Target, the probable chemoreceptor glutamine deamidase CheD from Bacteriovorax: MNENILCLNIGELIVTGDDVVISTTLGSCVSVCLYSSSKKTVGIIHYALPCFLENSEEGDDLRYGDRAIPILIEEMVKATKEPVTGLKAKIVGGANCFIRDSKGGLDDIGERNIEMAKKILKQFRIEIVGEHTGGDVGRKVLYYGLEGRLQVASLTKLE

Starting design, a 64-residue minibinder: MKKKKLKSKKLTKVEKEALKFAKEIVKKKGANSKLQYKVAKSQPKEDQPSFYVYFQNYILELQQ

In silico complex, binder last:
């Protein structure tokens, strides 16, 4: 059991070179997990929706992947002094915890979150070295500082 | 070696509503995903995507 566990909630981002464990819970939300092996530095964002809403008055909103992921990348570059291409990424989350057979709308949010992560990481030429995405159950995630190791447990479905 | 945490500042109206409904549903021995969907669809249409995601996330957290 790790003594230094940091909780990561929706719309939160952590970048650290410390030997800590970052914990988060994901349903349809996605976390992008970045790692610099040369600097032993990790970064992670937990975002809820793929695209920033046009009517939002807040400029930088970490609840949206199209805003949060570039910010995470920028913060990792600032912390490590390395080019973006030296970073590795893992993607986790984006479940469809929904049993109903409706198409579009709410039941594809997880998939759209995953697609946004892949789109932006490819635009920045950051290699995606792992993913634990999709499915129909939520996830409990531990992301380990220093080594960038991702540990994922599936949560029990709601009946 | 630097730790930096950034966050969105406050719960919006939609997030607060999602938390309220999540607490009620977990109190009733948890809801199935069909009920979760029905509750989300009962919200104002413009709020439904955000409500659904926060609602689902809060339920998962509260059941741990």
């Amino acid at each position: 059991m790790n003594e230094n566990i940091l909780c990561l909630n929706i719309g939160e981002l952590i970048v650290t070179g410390d030997d800590v464990v970052i914990s988060t819970t994901l349903g349809s939300c996605v976390s992008v997990c970045l790692y610099s092996s040369s600097k032993k530095t990790v970064g992670i964002i937990h975002y809820a929706l793929p695209c920033f809403l046009e009517n939002s008055e807040e400029g930088d909103d970490l609840r949206y992947g199209d805003r949060a992921i570039p910010i995470l990348i920028e913060e990792m570059v600032k912390a490590t002094k390395e080019p973006v291409t030296g970073l590795k990424a893992k993607i986790v989350g984006g479940a469809n915890c929904f049993i109903r057979d409706s198409k579009g709308g709410l039941d594809d949010i997880g998939e759209r979150n995953i697609e946004m992560a892949k789109k932006i990481l490819k635009q920045f030429r950051i290699e995606i070295v792992g993913e634990h995405t999709g499915g129909d159950v939520g996830r409990k995630v531990l992301y380990y500082g220093l080594e960038g190791r991702l540990q994922v447990a599936s949560l029990t479905k709601l009946e | 070696m630097k730790k930096k945490k950034l966050k969105s500042k406050k719960l919006t109206k939609v997030e607060k509503e999602a938390l309220k409904f999540a607490k009620e549903i977990v109190k009733k021995k948890g809801a199935n995903s069909k009920l979760q969907y029905k509750v989300a669809k009962s919200q104002p249409k413009e709020d439904q995507p955000s409500f659904y995601v926060y609602f689902q996330n809060y339920i998962l957290e509260l059941q741990q």

The site centres on the target's T25 to C29 stretch, with the nonpolar target residues I10, A48, C97, F98, L106, I109 and L155 around it, along with the charged R63 and K140. The binder lays helix 3 across this surface, helices 1 and 2 add flanking contacts, and its N-terminal loop runs along target residues 11 to 16. All structures here are predictions, and every outcome is computed from them, not measured. Mutations are always in the binder, and each mutant is made from and compared with the running best, initially the starting design.

What do L6F and Q64E do to the starting design?

Result: The modelled interaction is about the same, and neither mutation is kept. Like the leucine, binder F6 rests against target L13 and E75 and makes a backbone hydrogen bond to L13. At the C terminus, binder E64 still hydrogen-bonds to target T25 and trades a hydrogen bond with target K140 for a salt bridge.

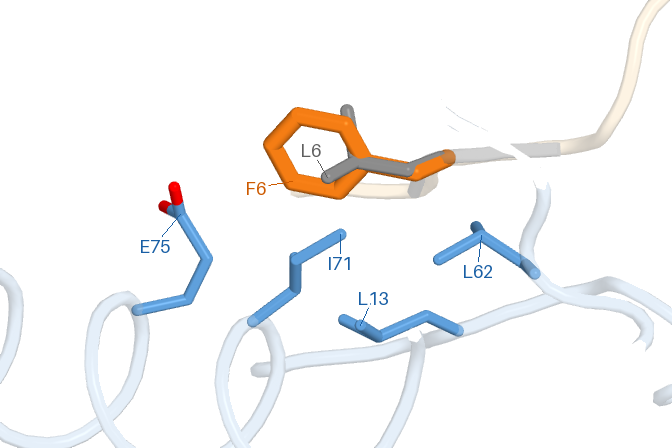
L6F beside target L13, L62, I71 and E75, with the old side chain gray, the new one orange and target residues blue. Each close-up shows one of several predicted models, with close polar atoms joined by dashes; the text counts only contacts that most of the models share.

How does helix 3 respond to P49I, S50F and Y54V?

Result: The calculation shows no preference, so the running best stands. Binder I49 adds contacts with target L49 and I109, and binder F50 meets target L49 and R63. Binder V54 keeps target I10 but lacks the tyrosine's reach to A48 and R63. Gains and losses may cancel.

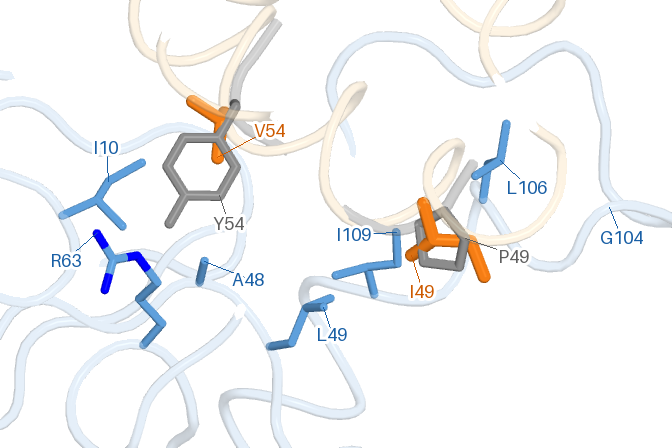
P49I and Y54V with target I10, A48, L49, R63, L106 and I109.

What happens with S8E and Q48I?

Result: Predicted binding is essentially unchanged, and the mutant is set aside. Binder position 8 loses its backbone hydrogen bond to target G11, while isoleucine at 48 lies against target L106 as the glutamine does.

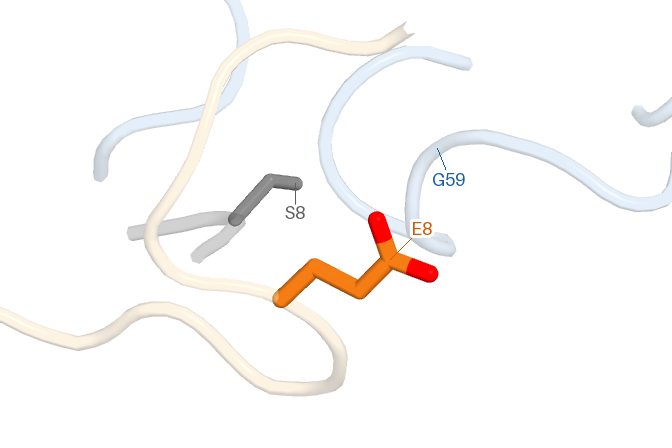
S8E with target G59.

What about M1I and K7W in the N-terminal loop?

Result: The pair is expected neither to help nor to hurt, and is not kept. Binder I1 settles against target L6, T16 and D18, where methionine makes little contact. Binder W7, however, gives up the lysine's contact with target E12 and only grazes D60 and L62.

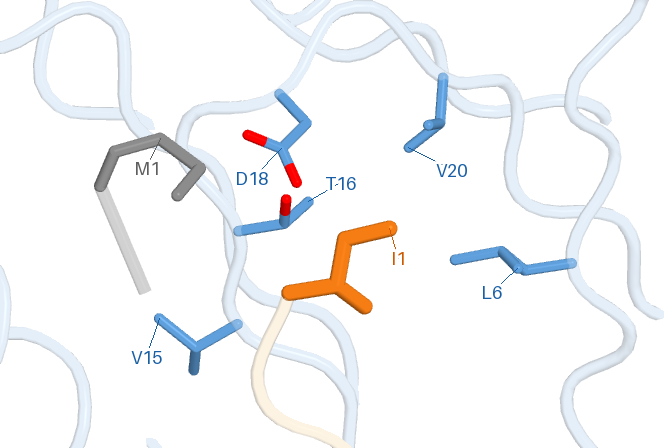
M1I with target L6, T16 and D18.

How does a mutant with K3I, T12W and A31Y fare?

Result: It is strongly disfavored by the calculation, which finds no reliable bound arrangement. In the running best, binder K3 touches target T16, while binder T12 and A31 sit at the fringe, by target R63 and L158 respectively. Large rings may not fit there, but no single mutation can be blamed.

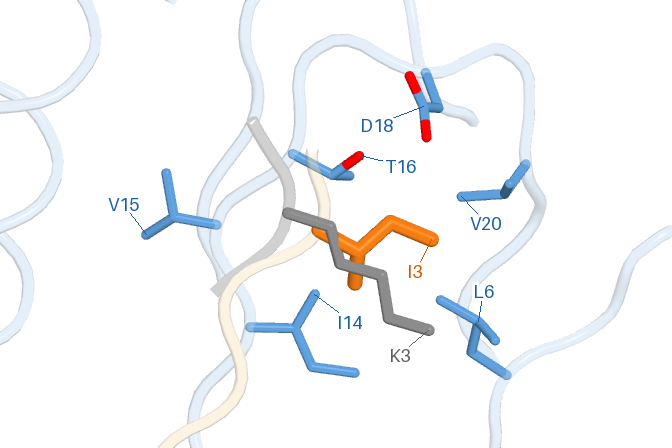
K3I with target L6, T16 and D18.

What follows from V53F and Q64L?

Result: They are expected to hurt badly, and the binder can no longer be placed with confidence. Binder V53 normally nestles against target A48 and I109, where a phenyl ring may be too large. Leucine at 64 also cannot make the glutamine's hydrogen bonds to target T25 and K140.

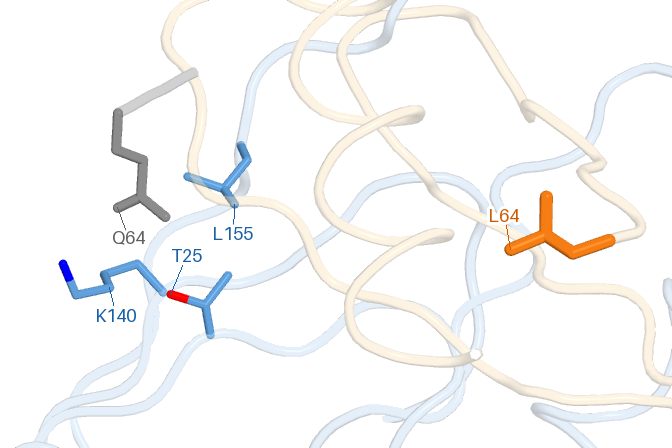
Q64L with target T25, K140 and L155.

What is the effect of K3W with E15Y?

Result: The modelled interaction gets much weaker, with no trustworthy structure to inspect. Tyrosine cannot reproduce the salt bridge from binder E15 to target R63, a plausible cost, though the bulky tryptophan at 3 could also contribute.

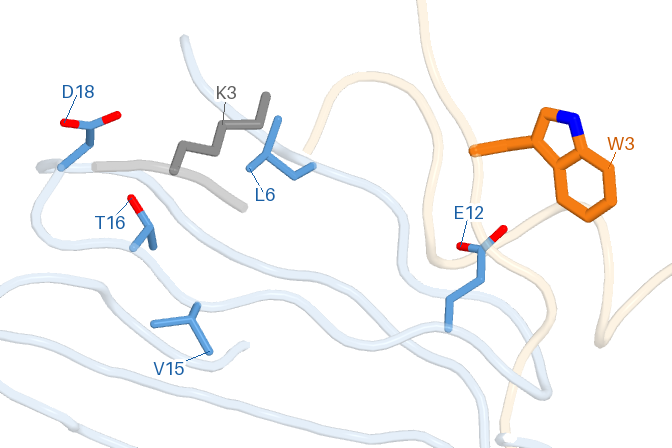
K3W with target L6, E12, T16 and D18.

How do N32T, Q56F and I59V play out?

Result: The calculation rates the mutant level with the starting design, which remains the running best. Binder F56 lies against target G27, A95 and C97 but gives up the glutamine's hydrogen bonds to target S28. The shorter binder V59 loses target L158, which binder T32 picks up. Position 56 evidently has room for a ring.

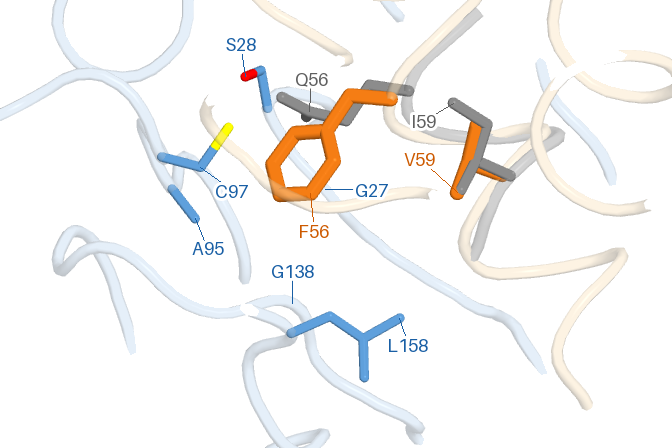
Q56F and I59V with target G27, S28, A95, C97 and L158.

What do K3R and Q56Y do together?

Result: The modelled interaction gets stronger, and both enter the running best. Binder R3 forms a salt bridge with target D18 and adds contact with target L6. Binder Y56 stays against target G27 and C97, exchanging the hydrogen bonds to S28 for one to the backbone of target G138. Tyrosine may suit this spot by combining a flat ring with a hydroxyl that phenylalanine lacks, but its share cannot be separated from the arginine's.

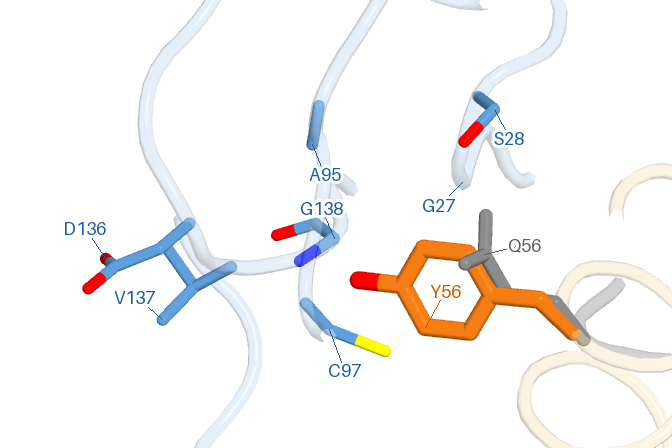
Q56Y with target G27, S28, C97 and G138.

How does this new running best take K41Y and N57Q?

Result: The pair is expected to hurt greatly, and no convincing complex emerges. Binder N57 hydrogen-bonds to the backbone of target T25 and G27, and glutamine's extra methylene may push the amide out of position. Replacing binder K41, which leans on target L106, is another possible cause.

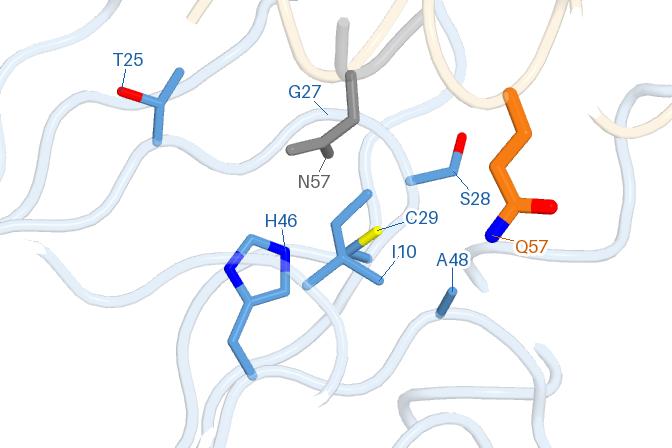
N57Q with target I10, T25, G27 and C29.

What comes of N32W, Y54I and L60D?

Result: The calculation heavily disfavors them and leaves the binder's placement uncertain. Binder L60 sits against target T25 and L155, where burying an aspartate's charge would probably be costly. The mutant also replaces binder Y54, which meets target I10, A48 and L49, and adds bulk at the peripheral position 32, so the cause is unresolved.

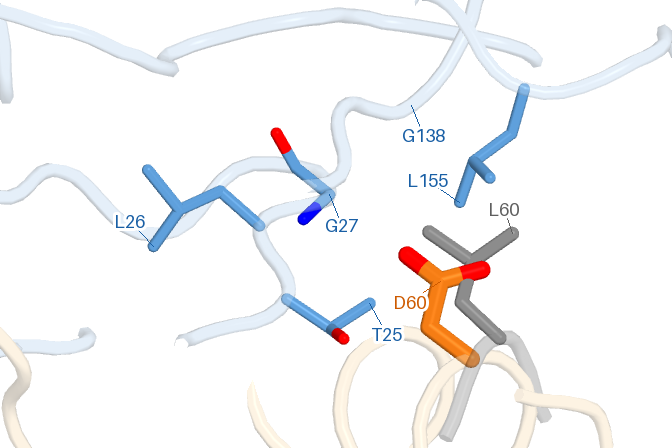
L60D with target T25, G138 and L155.

What if S8L, N32V and Q64E are combined?

Result: Predicted binding is far weaker. Binder S8 hydrogen-bonds to target R63 and the G11 backbone, whereas leucine finds no lasting partner. Binder V32 stays marginal, and binder E64 forms a salt bridge with target K140. Since Q64E is tolerated earlier, suspicion falls on S8L, although S8E loses the G11 bond without evident harm.

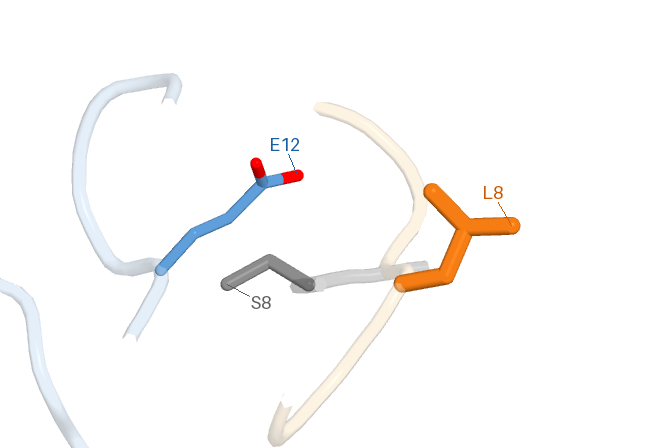
S8L with target E12.

Where do E15Q, N57A and E61Y lead?

Result: The modelled interaction weakens sharply, and no dependable binding mode remains. The mutations remove the charge that pairs binder E15 with target R63 and the amide that binder N57 offers to the target backbone. They also put a ring where binder E61 meets target T25. Any of these could matter.

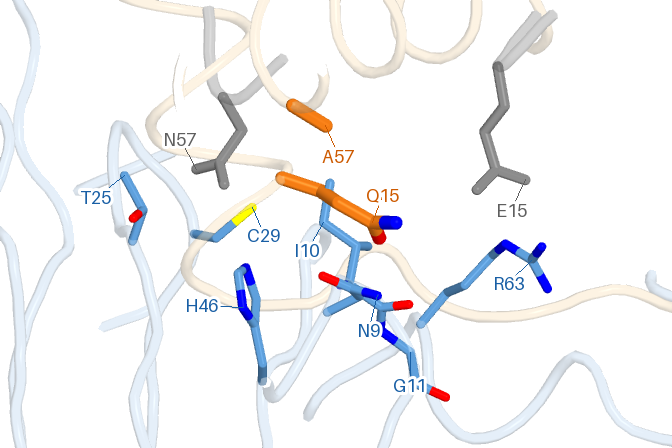
N57A and E15Q with target I10, T25, C29 and R63.

How do K7S, S8Y and N32Y fare?

Result: They are disfavored by the calculation. Binder S7 still touches target E12, and binder Y32 stays at the fringe. Binder Y8 keeps a hydrogen bond to target R63 but loses the backbone bond to G11. Elsewhere, binder Y52, N57 and L60 lose contact with target L106, L26 and T25 respectively, suggesting that helix 3 sits less snugly.

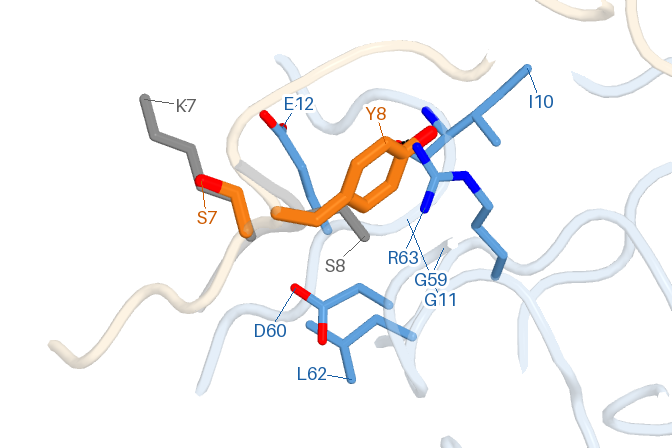
S8Y and K7S with target G11, E12 and R63.

What changes with L6E, Q36I and S50F?

Result: The combination is expected to help, and all three are carried forward. Binder F50 spreads over target L49, R63 and Y64, where serine meets only L49. Binder I36 adds target C97 to its F98 contact. Binder E6 leaves target L13 and E75 for L62, and the salt bridge from binder R3 to target D18 disappears.

Better nonpolar packing by the helices may outweigh the loop's lost contacts. S50F also appears in an earlier neutral mutant, however, so it cannot take the credit alone.

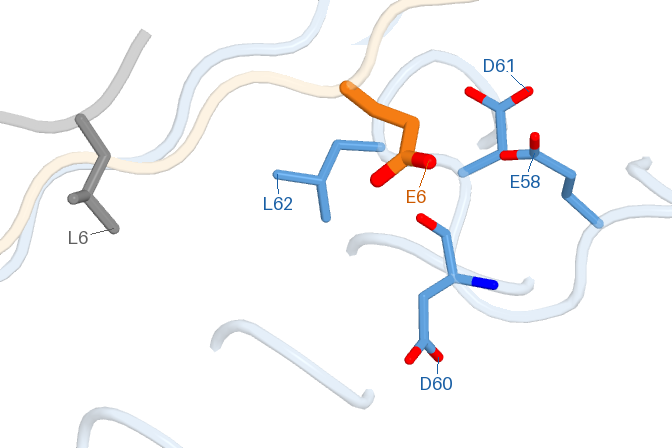
L6E with target E58, D60, D61 and L62.

What is the outcome of Y37F, F50V and N57L?

Result: The modelled interaction gets far weaker. Binder L57 fits against target I10 and T25, but its side chain cannot hydrogen-bond to the backbone of T25 and G27. Binder V50 only brushes target L49, giving up the ring's broad coverage. Binder F37 retains target F98, so the other two mutations seem the likelier causes.

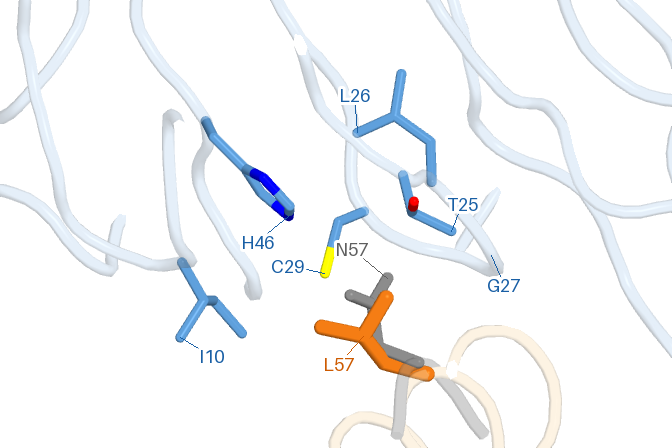
N57L with target I10, T25 and G27.

What about I36T with Q64I?

Result: This mutant is strongly disfavored by the calculation. The smaller, more polar binder T36 loses target F98 and scarcely reaches C97. Binder I64 touches target K140 but makes no hydrogen bond to it or to T25. Binder Y52 and N57 also lose hydrogen bonds to target S28 and G27 respectively, so the disturbance seems to reach the centre of the site.

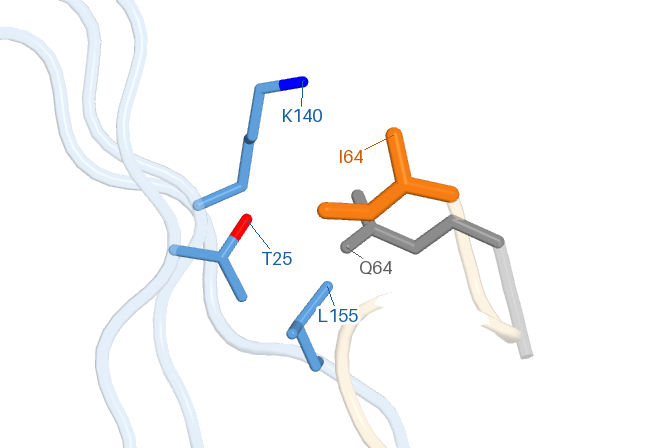
Q64I with target T25, K140 and L155.

What do K10H and Y54A do?

Result: They are favored by the calculation and join the running best. Their own contacts do not explain why: neither residue at binder position 10 holds a steady contact, and binder A54 hardly reaches target I10, which the tyrosine rests on. The gains appear elsewhere, as binder L11 meets target Y64, binder T12 hydrogen-bonds to target R63, and binder F50 reaches target A48. Removing the tyrosine may let these residues settle closer.

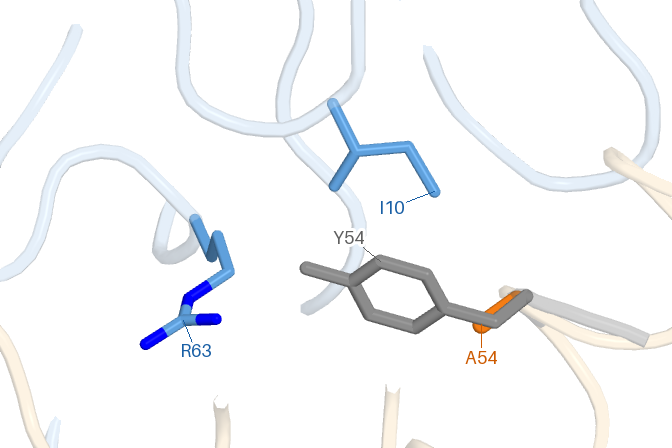
Y54A with target I10 and R63.

The best design overall carries K3R, L6E, K10H, Q36I, S50F, Y54A and Q56Y. Its interface is confidently predicted, and its modelled interaction is far stronger than the starting design's.

Its sequence: MKRKKEKSKHLTKVEKEALKFAKEIVKKKGANSKLIYKVAKSQPKEDQPFFYVAFYNYILELQQ

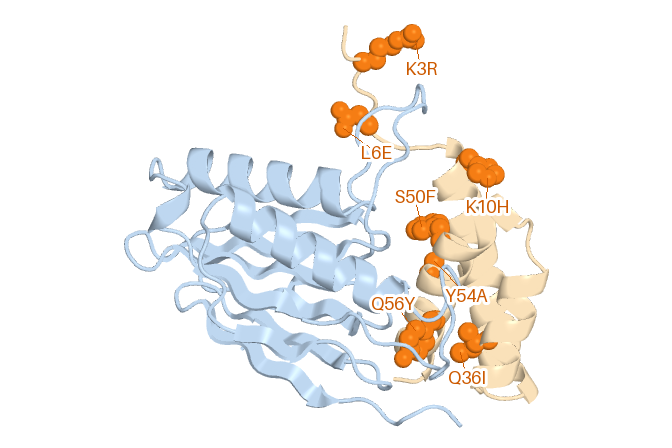
The whole final complex, with the target pale blue, the binder pale orange and side chains that differ from the start as orange spheres.

What, then, does this target want from a binder?

The predictions favor an interface carried by binder helix 3, though each positional preference is an inference from mutations made in groups. At the centre they favor asparagine at 57, hydrogen-bonded to the backbone of target T25 and G27. Around it they favor aromatic rings: binder F50 on target A48, L49 and R63, binder Y52 among target S28, C97, F98, L106 and I109, and binder Y56 on target G27, C97 and L158. Aliphatic binder V53 and L60 fill out this face, and position 54 can be small.

On the flanks, the predictions favor a hydrophobic residue such as isoleucine at 36 for target C97 and F98, polar T12 and acidic E15 for target R63, and a hydrogen-bonding side chain at 64 for target T25 and K140. The N-terminal loop's original contacts appear replaceable.

The clearest thing to avoid is replacing binder N57, since mutants with glutamine, alanine or leucine there are all expected to bind far more weakly. The calculation also disfavors mutants with a ring at 53, aspartate at 60, an uncharged residue at 15, or a large hydrophobic side chain at 3, 8 or 64.